How does an antibody grip a helical surface where greasy leucine and methionine side chains lie among charged and polar ones? It must cover the nonpolar patch without leaving the neighbouring polar groups buried and unpartnered. The target here is an Hpt protein from Sediminispirochaeta, and the binder is an antibody Fv. All structures and effects on binding are computational judgments of a modelled interface, not measurements.

Target: MRCMETIIHFDAAESALRLDRETLLMLLDAFFSTREDYIKPIKGAIESRDAEALRSEAHRLKGAANNLRVTKIGTLAQTLEKSSSDADPSLLLSTLEQIEVSFSAGEKELSVLKSEV

Starting Fv: VH: EVQLQESGPSLVKPSQTLSLTCSVTGDSVSGGIWSWIRKFPGNKLEYMGYIFGAGTTAYHPSLKSRISITRDTSKNQYYLQLNSVTTEDTATYYCASLTGEVWGAGTTVTVSS VL: DIVLTQSPATLSVTPGDSVSLSCRASQSVRHLLHWYQQKSHESPRLLIKYATQSLSGIPSRFSGSGSGTDFTLSINSVETEDFGMYFCQQLFSFPLTFGGGTKLEIK

Folding the sequences together gives this model.
């Protein structure tokens, strides 16, 4: 059985932000519980072929994800941010789908982290 | 010693934008995580949202269509904008550190015609 | 949203009494609960973090207990400076929420 890719690099985030465990859990909870604030504008930008909006919204997601060391989502967001203005929308939507899968996997990881006292 | 101080108008008309400033002294805005909290008449507190010094934000879901929190590291300030206010936005507004270790004195904002 | 219910709404006591203030959460928040004091014309002051952790500069007569859904702030031998509002706040689930408060007043 292959190891599943870790979404939340918790120890790295705790060290980099110099936060206690409880504060970091709260910040991660806020990030994951507001996922639609990132996904909806990105999807809208792709569907409307608005390359500038896509770049801007992808940059915002990349910043938030990397800041919390949720780096797979950050990397996927960077792919969208750096996409050309004439990129194939089906490829962009496929990348967004990977972001959505990664959000769901991260939510499961966070649930486990929050259950540990 | 970290200190926070709110500033802005005390009266805003309905449908306008409420804009407040928090001035931070004794620490750098860029190195912290900073919040806005409001207290309604009747002592109900609401955590409105927060901003990292790097600019990343999180907002209360009921406010997300109307709220913007920003910062200016060169002025060592962060800001609240709340669009399309109604009388129900009448409250005392506080800036505070992320988990409540430091608070500003608060500023009372009335939304009225 | 997690609802925090504080009781009683008002507590009238004589200085020297020992008191307990209750905060109940609508679902478990583990130990992720803060207590604040707010006196008239002042901003809130953090008294207890994460249910039980004391803070430098807060009088030792303040203590917190509980976990999950039931939390208590205890004040041993209330002093005149302690009168005011007390709020709990949960930090377990976004959005962060506060209780409705308990007013501690002189009898």
């Amino acid at each position: 059985m292959r190891c599943m890719e870790t979404i939340i690099h918790f120890d790295a985030a705790e060290s980099a932000l110099r936060l206690d465990r409880e504060t970091l859990l709260m910040l991660l909870d806020a990030f994951f519980s507001t996922r639609e604030d990132y996904i909806k504008p990105i999807k809208g930008a792709i569907e409307s072929r608005d390359a500038e909006a896509l770049r801007s919204e992808a940059h915002r997601l990349k910043g938030a994800a990397n800041n919390l060391r949720v780096t797979k989502i950050g990397t996927l967001a960077q792919t969208l941010e750096k996409s050309s203005s004439d990129a194939d929308p089906s490829l962009l939507l496929s990348t967004l789908e990977q972001i959505e899968v990664s959000f769901s996997a991260g939510e499961k990881e966070l649930s486990v982290l929050k259950s540990e006292v | 010693e970290v200190q926070l101080q709110e500033s802005g108008p005390s009266l805003v008309k309905p449908s306008q934008t409420l804009s407040l400033t928090c001035s931070v002294t004794g620490d750098s805005v860029s190195g912290g995580i900073w919040s806005w909290i409001r207290k309604f008449p009747g002592n109900k507190l609401e955590y409105m949202g927060y901003i990292f010094g790097a600019g990343t934000t999180a907002y209360h879901p009921s406010l997300k269509s109307r709220i913007s929190i920003t910062r200016d590291t060169s002025k060592n300030q962060y800001y609240l904008q709340l669009n399309s206010v109604t009388t129900e936005d009448t409250a005392t507004y506080y800036c505070a550190s992320l988990t409540g270790e430091v608070w500003g004195a608060g500023t009372t904002v009335t939304v009225s015609s | 949203d997690i609802v925090l219910t504080q009781s009683p709404a008002t507590l009238s006591v004589t200085p020297g009494d020992s008191v307990s203030l209750s905060c109940r959460a609508s679902q478990s928040v583990r130990h992720l609960l803060h207590w604040y004091q707010q006196k008239s014309h002042e901003s809130p002051r953090l008294l207890i973090k994460y249910a039980t952790q004391s803070l430098s500069g807060i009088p030792s007569r303040f203590s917190g207990s509980g976990s999950g859904t039931d939390f208590t702030l205890s004040i041993n031998s209330v002093e005149t400076e302690d009168f005011g509002m007390y709020f709990c706040q949960q930090l377990f689930s976004f959005p962060l929420t506060f209780g409705g408060g308990t007013k501690l007043e002189i009898k």

Binder residues are marked VH or VL and numbered sequentially along each chain; unmarked residues belong to the target. Each round mutates the parent, the best design so far.

What comes of VL Ser93Lys with VL Phe94Pro, when the serine grazes Asp29 and Lys114, and the phenylalanine covers Asp29, Ala30 and Thr34 while its backbone hydrogen-bonds to Asp29? Predicted binding is reduced. VL Lys93 finds no partner, and VL Pro94 reaches only Met26 and Ala30. Proline has no backbone NH, which may explain the lost Asp29 bond.

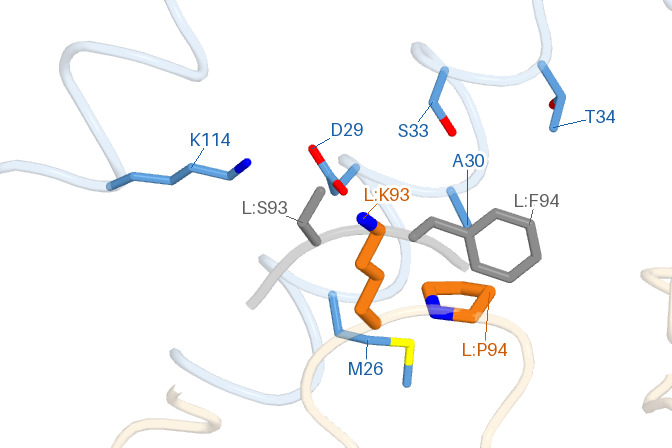
VL Phe94Pro and Ser93Lys near Asp29, Ala30 and Lys114, with old side chains gray, new ones orange and target residues blue. Throughout, dashed lines are the polar contacts of just the one model drawn; a bond that most other predictions lack is treated as absent in the text.

What if VL Ser93Glu joins VH Tyr50Arg, replacing a ring that rests on Leu27 and Ala30? This is predicted to diminish binding sharply. The glutamate has no lasting contact, the arginine merely brushes Leu27, and backbone bonds to Asp29 and Lys114 vanish. A charge probably suits this nonpolar spot poorly.

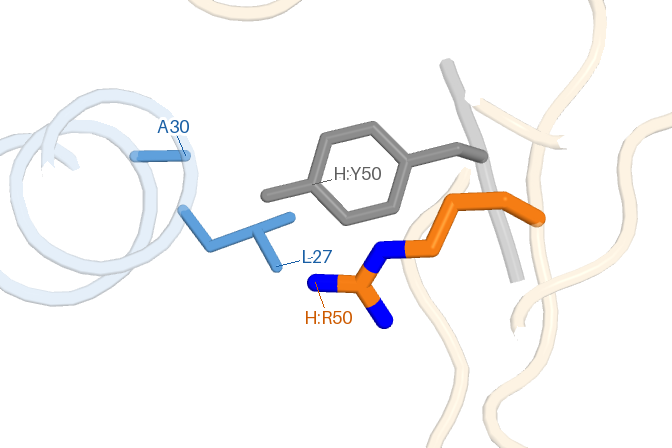
VH Tyr50Arg beside Leu27 and Ala30.

How do VH Ile33Ser and VL Leu96Arg fare, given that the old residues touch Leu19 and Met26, respectively? Predicted binding is essentially unchanged, and the parent stays. The serine nearly loses Leu19, but the arginine still meets Met26, perhaps through its aliphatic stem.

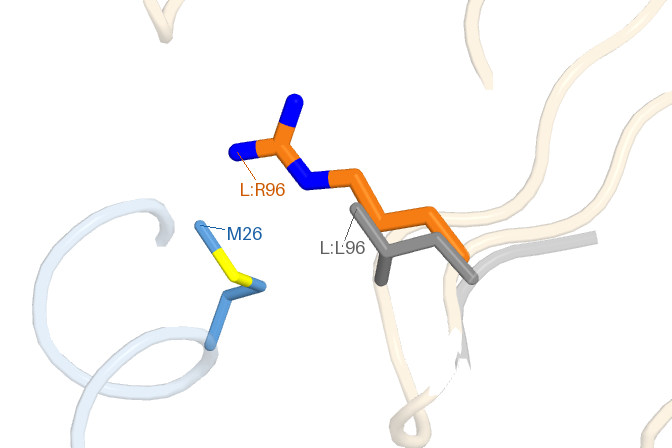
VL Leu96Arg beside Met26.

And VH Ile33Tyr, at the Leu19 contact, together with VL Phe94Pro, over Asp29, Ala30 and Thr34? Predicted binding falls steeply. The complex cannot be placed reliably, so contacts offer no explanation, though both proline variants have now lost ground.

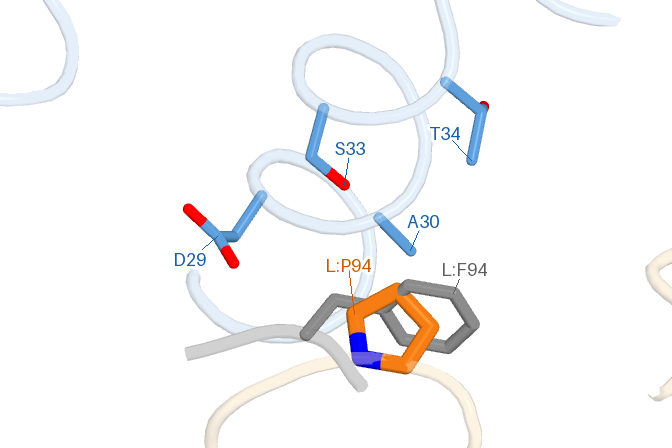
VL Phe94Pro with Asp29, Ala30, Ser33 and Thr34.

What follows from VH Tyr50Asp, over Leu27 and Ala30, plus VH Leu98Phe, over Met26 and Leu27? Predicted binding is greatly reduced. The Fv shifts, the aspartate makes no stable contact, and the phenylalanine meets Thr23 and Met26. A salt bridge forms between VH Asp27 and Arg18 as that between VH Lys64 and Asp37 breaks. Uncovering Leu27 is a likely cost.

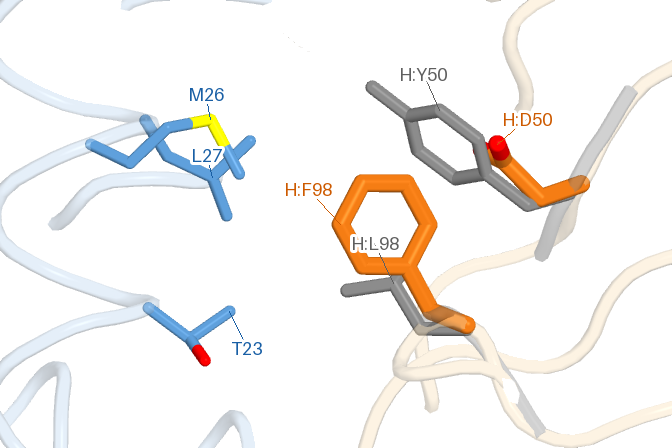
VH Leu98Phe and Tyr50Asp near Thr23, Met26 and Leu27, with the old binder laid onto the new pose.

Does it matter if VH Thr56Ser alters a contact with Ala64 while VH Thr99Val alters a faint one with Thr23 and Met26? Predicted binding holds about level, and neither is kept. Both contacts persist, suggesting these modest swaps disturb little.

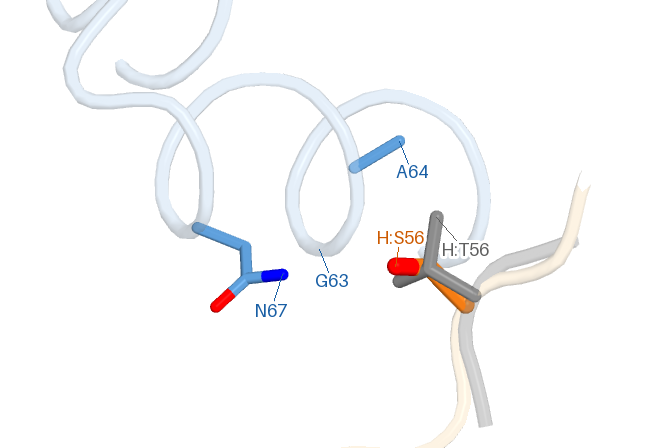
VH Thr56Ser by Gly63, Ala64 and Asn67.

What about VL His31Phe, where histidine hydrogen-bonds to Glu22, and VL Phe94Tyr, at the ring covering Asp29, Ala30 and Thr34? The pair is predicted to diminish binding. The tyrosine preserves the old contacts, whereas VL Phe31 touches Glu22 without bonding to it, the likelier cause.

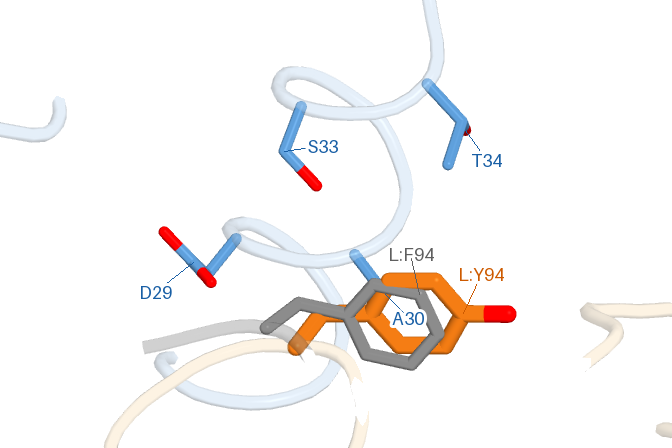
VL Phe94Tyr against Asp29, Ala30, Ser33 and Thr34.

Where do VH Tyr50Met and VH Phe52Leu lead, when the first ring lies on Leu27 and Ala30 and the second on Leu17, Leu27 and Asn67? Predicted binding drops far below the parent's. The methionine reaches Met26 and Leu27, but the leucine only skims Asn67 and Leu68. Hydrophobicity alone seems insufficient here.

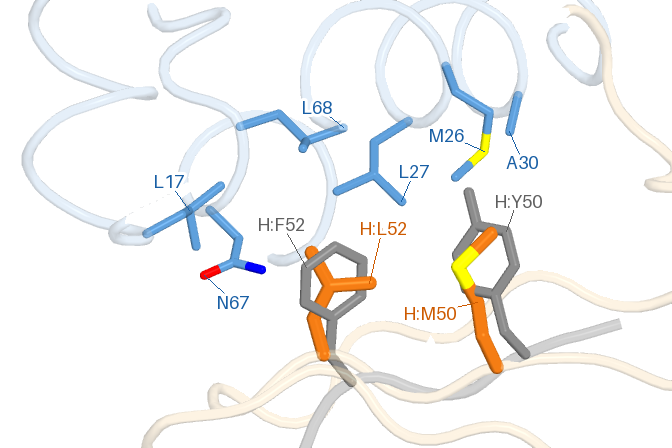
VH Phe52Leu and Tyr50Met among Leu17, Met26, Leu27, Ala30, Asn67 and Leu68.

What happens with VL Leu32His, against Glu22, and VL Leu91Ser, against Met26? Predicted binding is improved, and both enter the parent. Each keeps its partner, although VL Tyr50 loses a hydrogen bond to Thr23. Histidine may be a better neighbour for a carboxylate, but the contacts do not explain the gain.

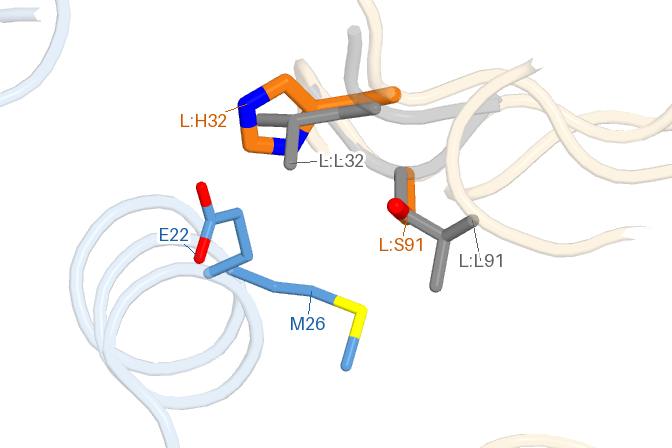
VL Leu32His and Leu91Ser beside Glu22 and Met26.

How does this parent take VL Tyr50Gln, at a Glu22 contact, with VL Phe94Leu, over Asp29, Ala30 and Thr34? The mutations are predicted to diminish binding severely. No trustworthy arrangement emerges, so blaming either missing ring is guesswork.

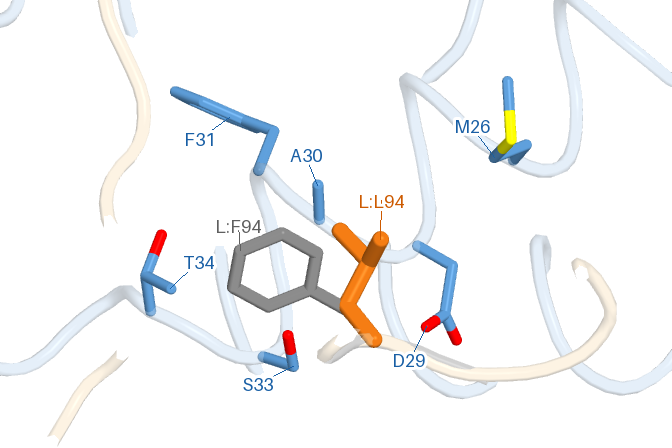
VL Phe94Leu near Asp29, Ala30 and Thr34, with the variant laid onto the earlier design's pose.

What of VH Tyr50Trp and VH Phe52Asn, whose old rings now touch Leu27 and, for the phenylalanine, also Asn67 and Leu68? They are predicted to boost binding and are carried forward. The tryptophan spans Leu27 and Ala30, and the asparagine hydrogen-bonds to Asn67. Broader nonpolar cover and the new bond may both contribute.

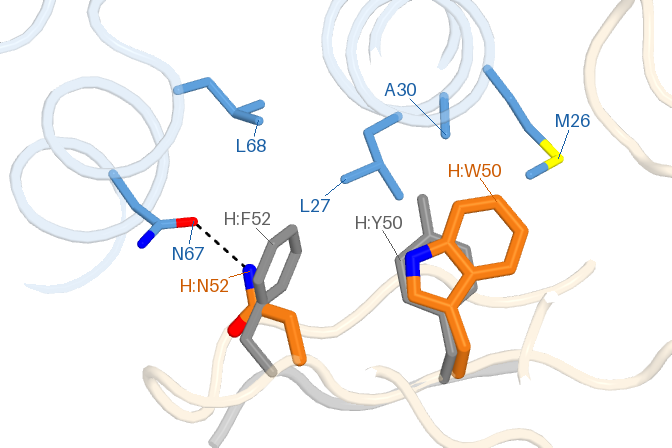
VH Tyr50Trp and Phe52Asn by Leu27, Ala30, Asn67 and Leu68.

Suppose VL Phe94Leu, over Asp29, Ala30 and Thr34, is paired with VL Leu96Ile, on Met26? Predicted binding is heavily reduced, with no dependable model of the complex. The leucine is common to two such results, hinting that VL position 94 needs its ring.

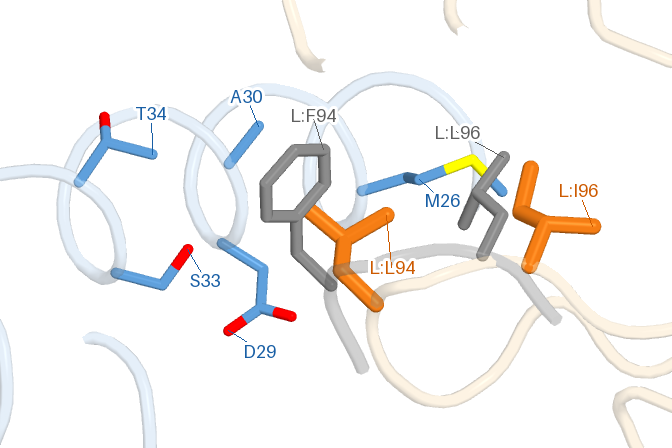
VL Phe94Leu and Leu96Ile near Met26, Asp29, Ala30 and Thr34.

What results from VH Ile33Tyr, where isoleucine now touches Leu27, and VH Asn52Phe, where asparagine bonds to Asn67? Predicted binding improves, making this the parent. The tyrosine hydrogen-bonds to the Leu17 backbone and covers Leu19 and Leu27. The phenylalanine meets Leu27 and Leu68, while VH Thr56 takes over bonding to Asn67. The rings probably enclose the leucines better, so the tyrosine's earlier setback may reflect the accompanying proline or the different parent.

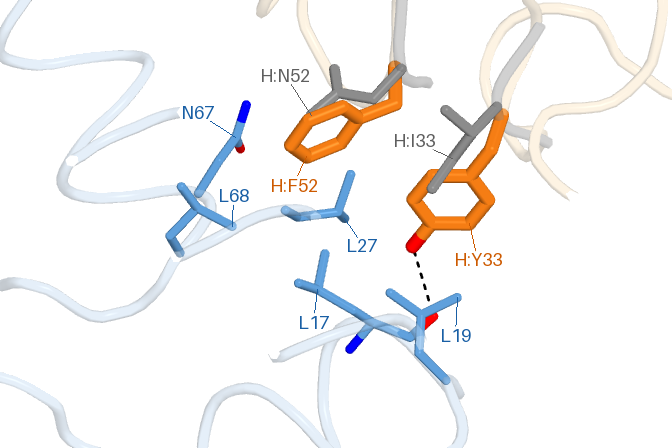
VH Ile33Tyr and Asn52Phe among Leu17, Leu19, Leu27, Asn67 and Leu68.

How about VH Gly53Arg, at a glancing Asn67 contact, with VL Phe92Ala, where phenylalanine lies against Lys114 and bonds to it through the backbone? A large loss of binding is predicted. The arginine hydrogen-bonds to Asn67 and the Ala16 backbone, but the alanine hardly reaches Asp29 or Lys114. The new bonds apparently cannot offset the contacts lost.

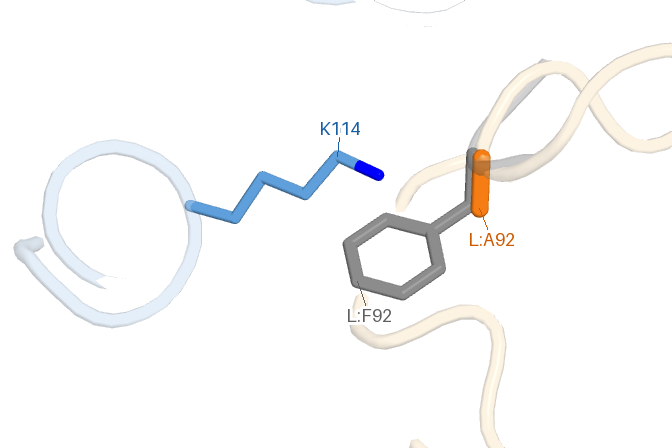
VL Phe92Ala beside Lys114.

What do VH Trp50Gly and VH Leu98Ile do, when both old residues cover Leu27, along with Ala30 and Met26, respectively? Predicted binding is much reduced. The glycine holds no contact, the isoleucine retains only Met26, and VH Tyr33 loses its Leu17 bond. A hollow over Leu27 is the probable problem.

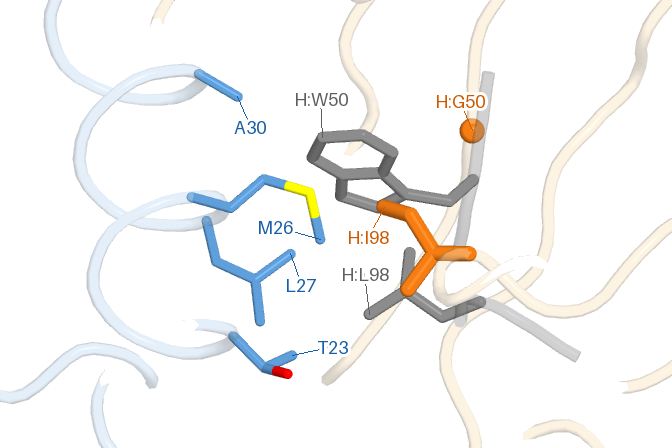
VH Leu98Ile and Trp50Gly near Thr23, Met26, Leu27 and Ala30.

And VL His31Trp, where histidine bonds to Glu22 and touches Val117, combined with VL Phe92Gln, against Lys114? These are predicted to diminish binding. The tryptophan keeps only Val117, though VL His32 picks up a Glu22 bond. The glutamine retains the backbone bond to Lys114 but no longer nestles against it. Either loss could be responsible.

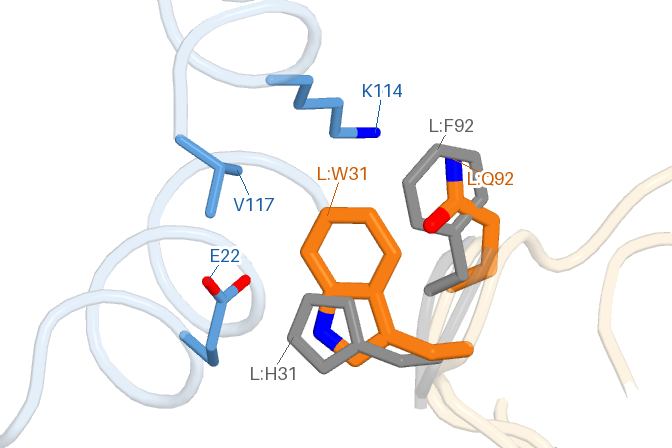
VL His31Trp and Phe92Gln by Glu22, Lys114 and Val117.

What is the effect of VH Thr56Asp, where threonine touches Ala64 and bonds to Asn67, with VL Leu96Phe, on Met26? Predicted binding declines markedly. The aspartate keeps Asn67 but leaves Ala64, and the phenylalanine still meets Met26. Burying a charge or crowding by a rigid ring could be costly, but the contacts reveal little.

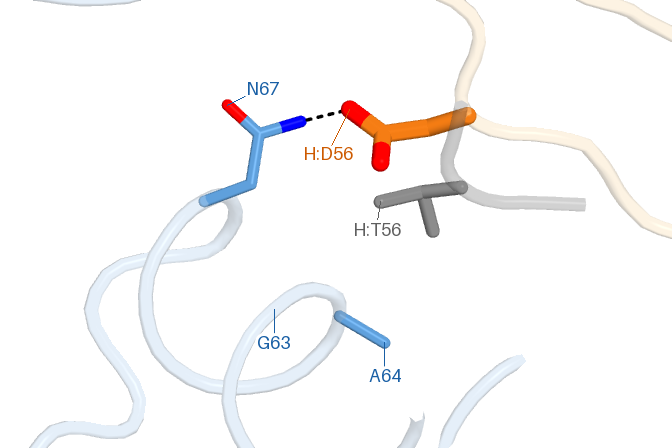
VH Thr56Asp by Gly63, Ala64 and Asn67.

What if VH Trp50Tyr, over Leu27 and Ala30, comes with VH Glu101His, which replaces a residue with no regular target contact? Predicted binding is reduced. The histidine also stays clear, while the tyrosine holds Leu27 alone, pointing to the smaller ring as the likely cause.

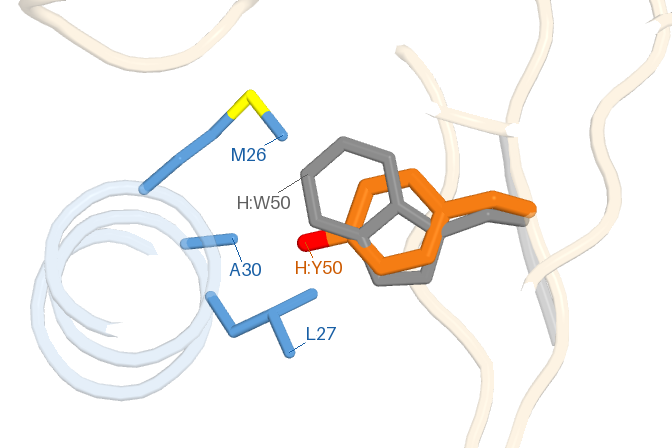
VH Trp50Tyr beside Met26, Leu27 and Ala30.

The best design overall carries VH Ile33Tyr, VH Tyr50Trp, VL Leu32His and VL Leu91Ser. Its interface is modelled with confidence, and its predicted binding is far better than at the start.

Final Fv: VH: EVQLQESGPSLVKPSQTLSLTCSVTGDSVSGGYWSWIRKFPGNKLEYMGWIFGAGTTAYHPSLKSRISITRDTSKNQYYLQLNSVTTEDTATYYCASLTGEVWGAGTTVTVSS VL: DIVLTQSPATLSVTPGDSVSLSCRASQSVRHHLHWYQQKSHESPRLLIKYATQSLSGIPSRFSGSGSGTDFTLSINSVETEDFGMYFCQQSFSFPLTFGGGTKLEIK

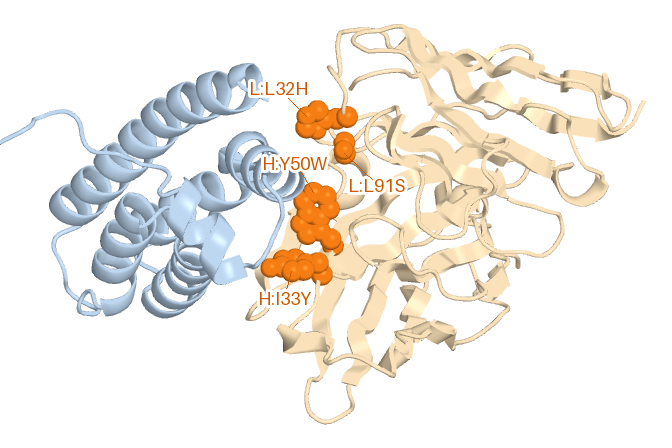
The final complex, with the target pale blue, the binder pale orange and side chains that differ from the start as orange spheres.

What, then, does this target want? The predictions favor aromatic cover around Leu27, from VH Tyr33, VH Trp50 and VH Phe52, with VH Leu98 bridging to Met26. They favor VL Phe94 over Asp29, Ala30 and Thr34, and VL Phe92 against Lys114, each with its backbone hydrogen bond. Polar partners complete the rim: histidines at VL 31 and 32 by Glu22, VH Thr56 at Asn67, and VH Lys64 at Asp37.

The predictions argue against charged, flexible or tiny residues at VH 50, proline or leucine at VL 94, and removing the ring at VL 92 or the histidine at VL 31. Because mutations came in pairs, each single-position preference remains an inference.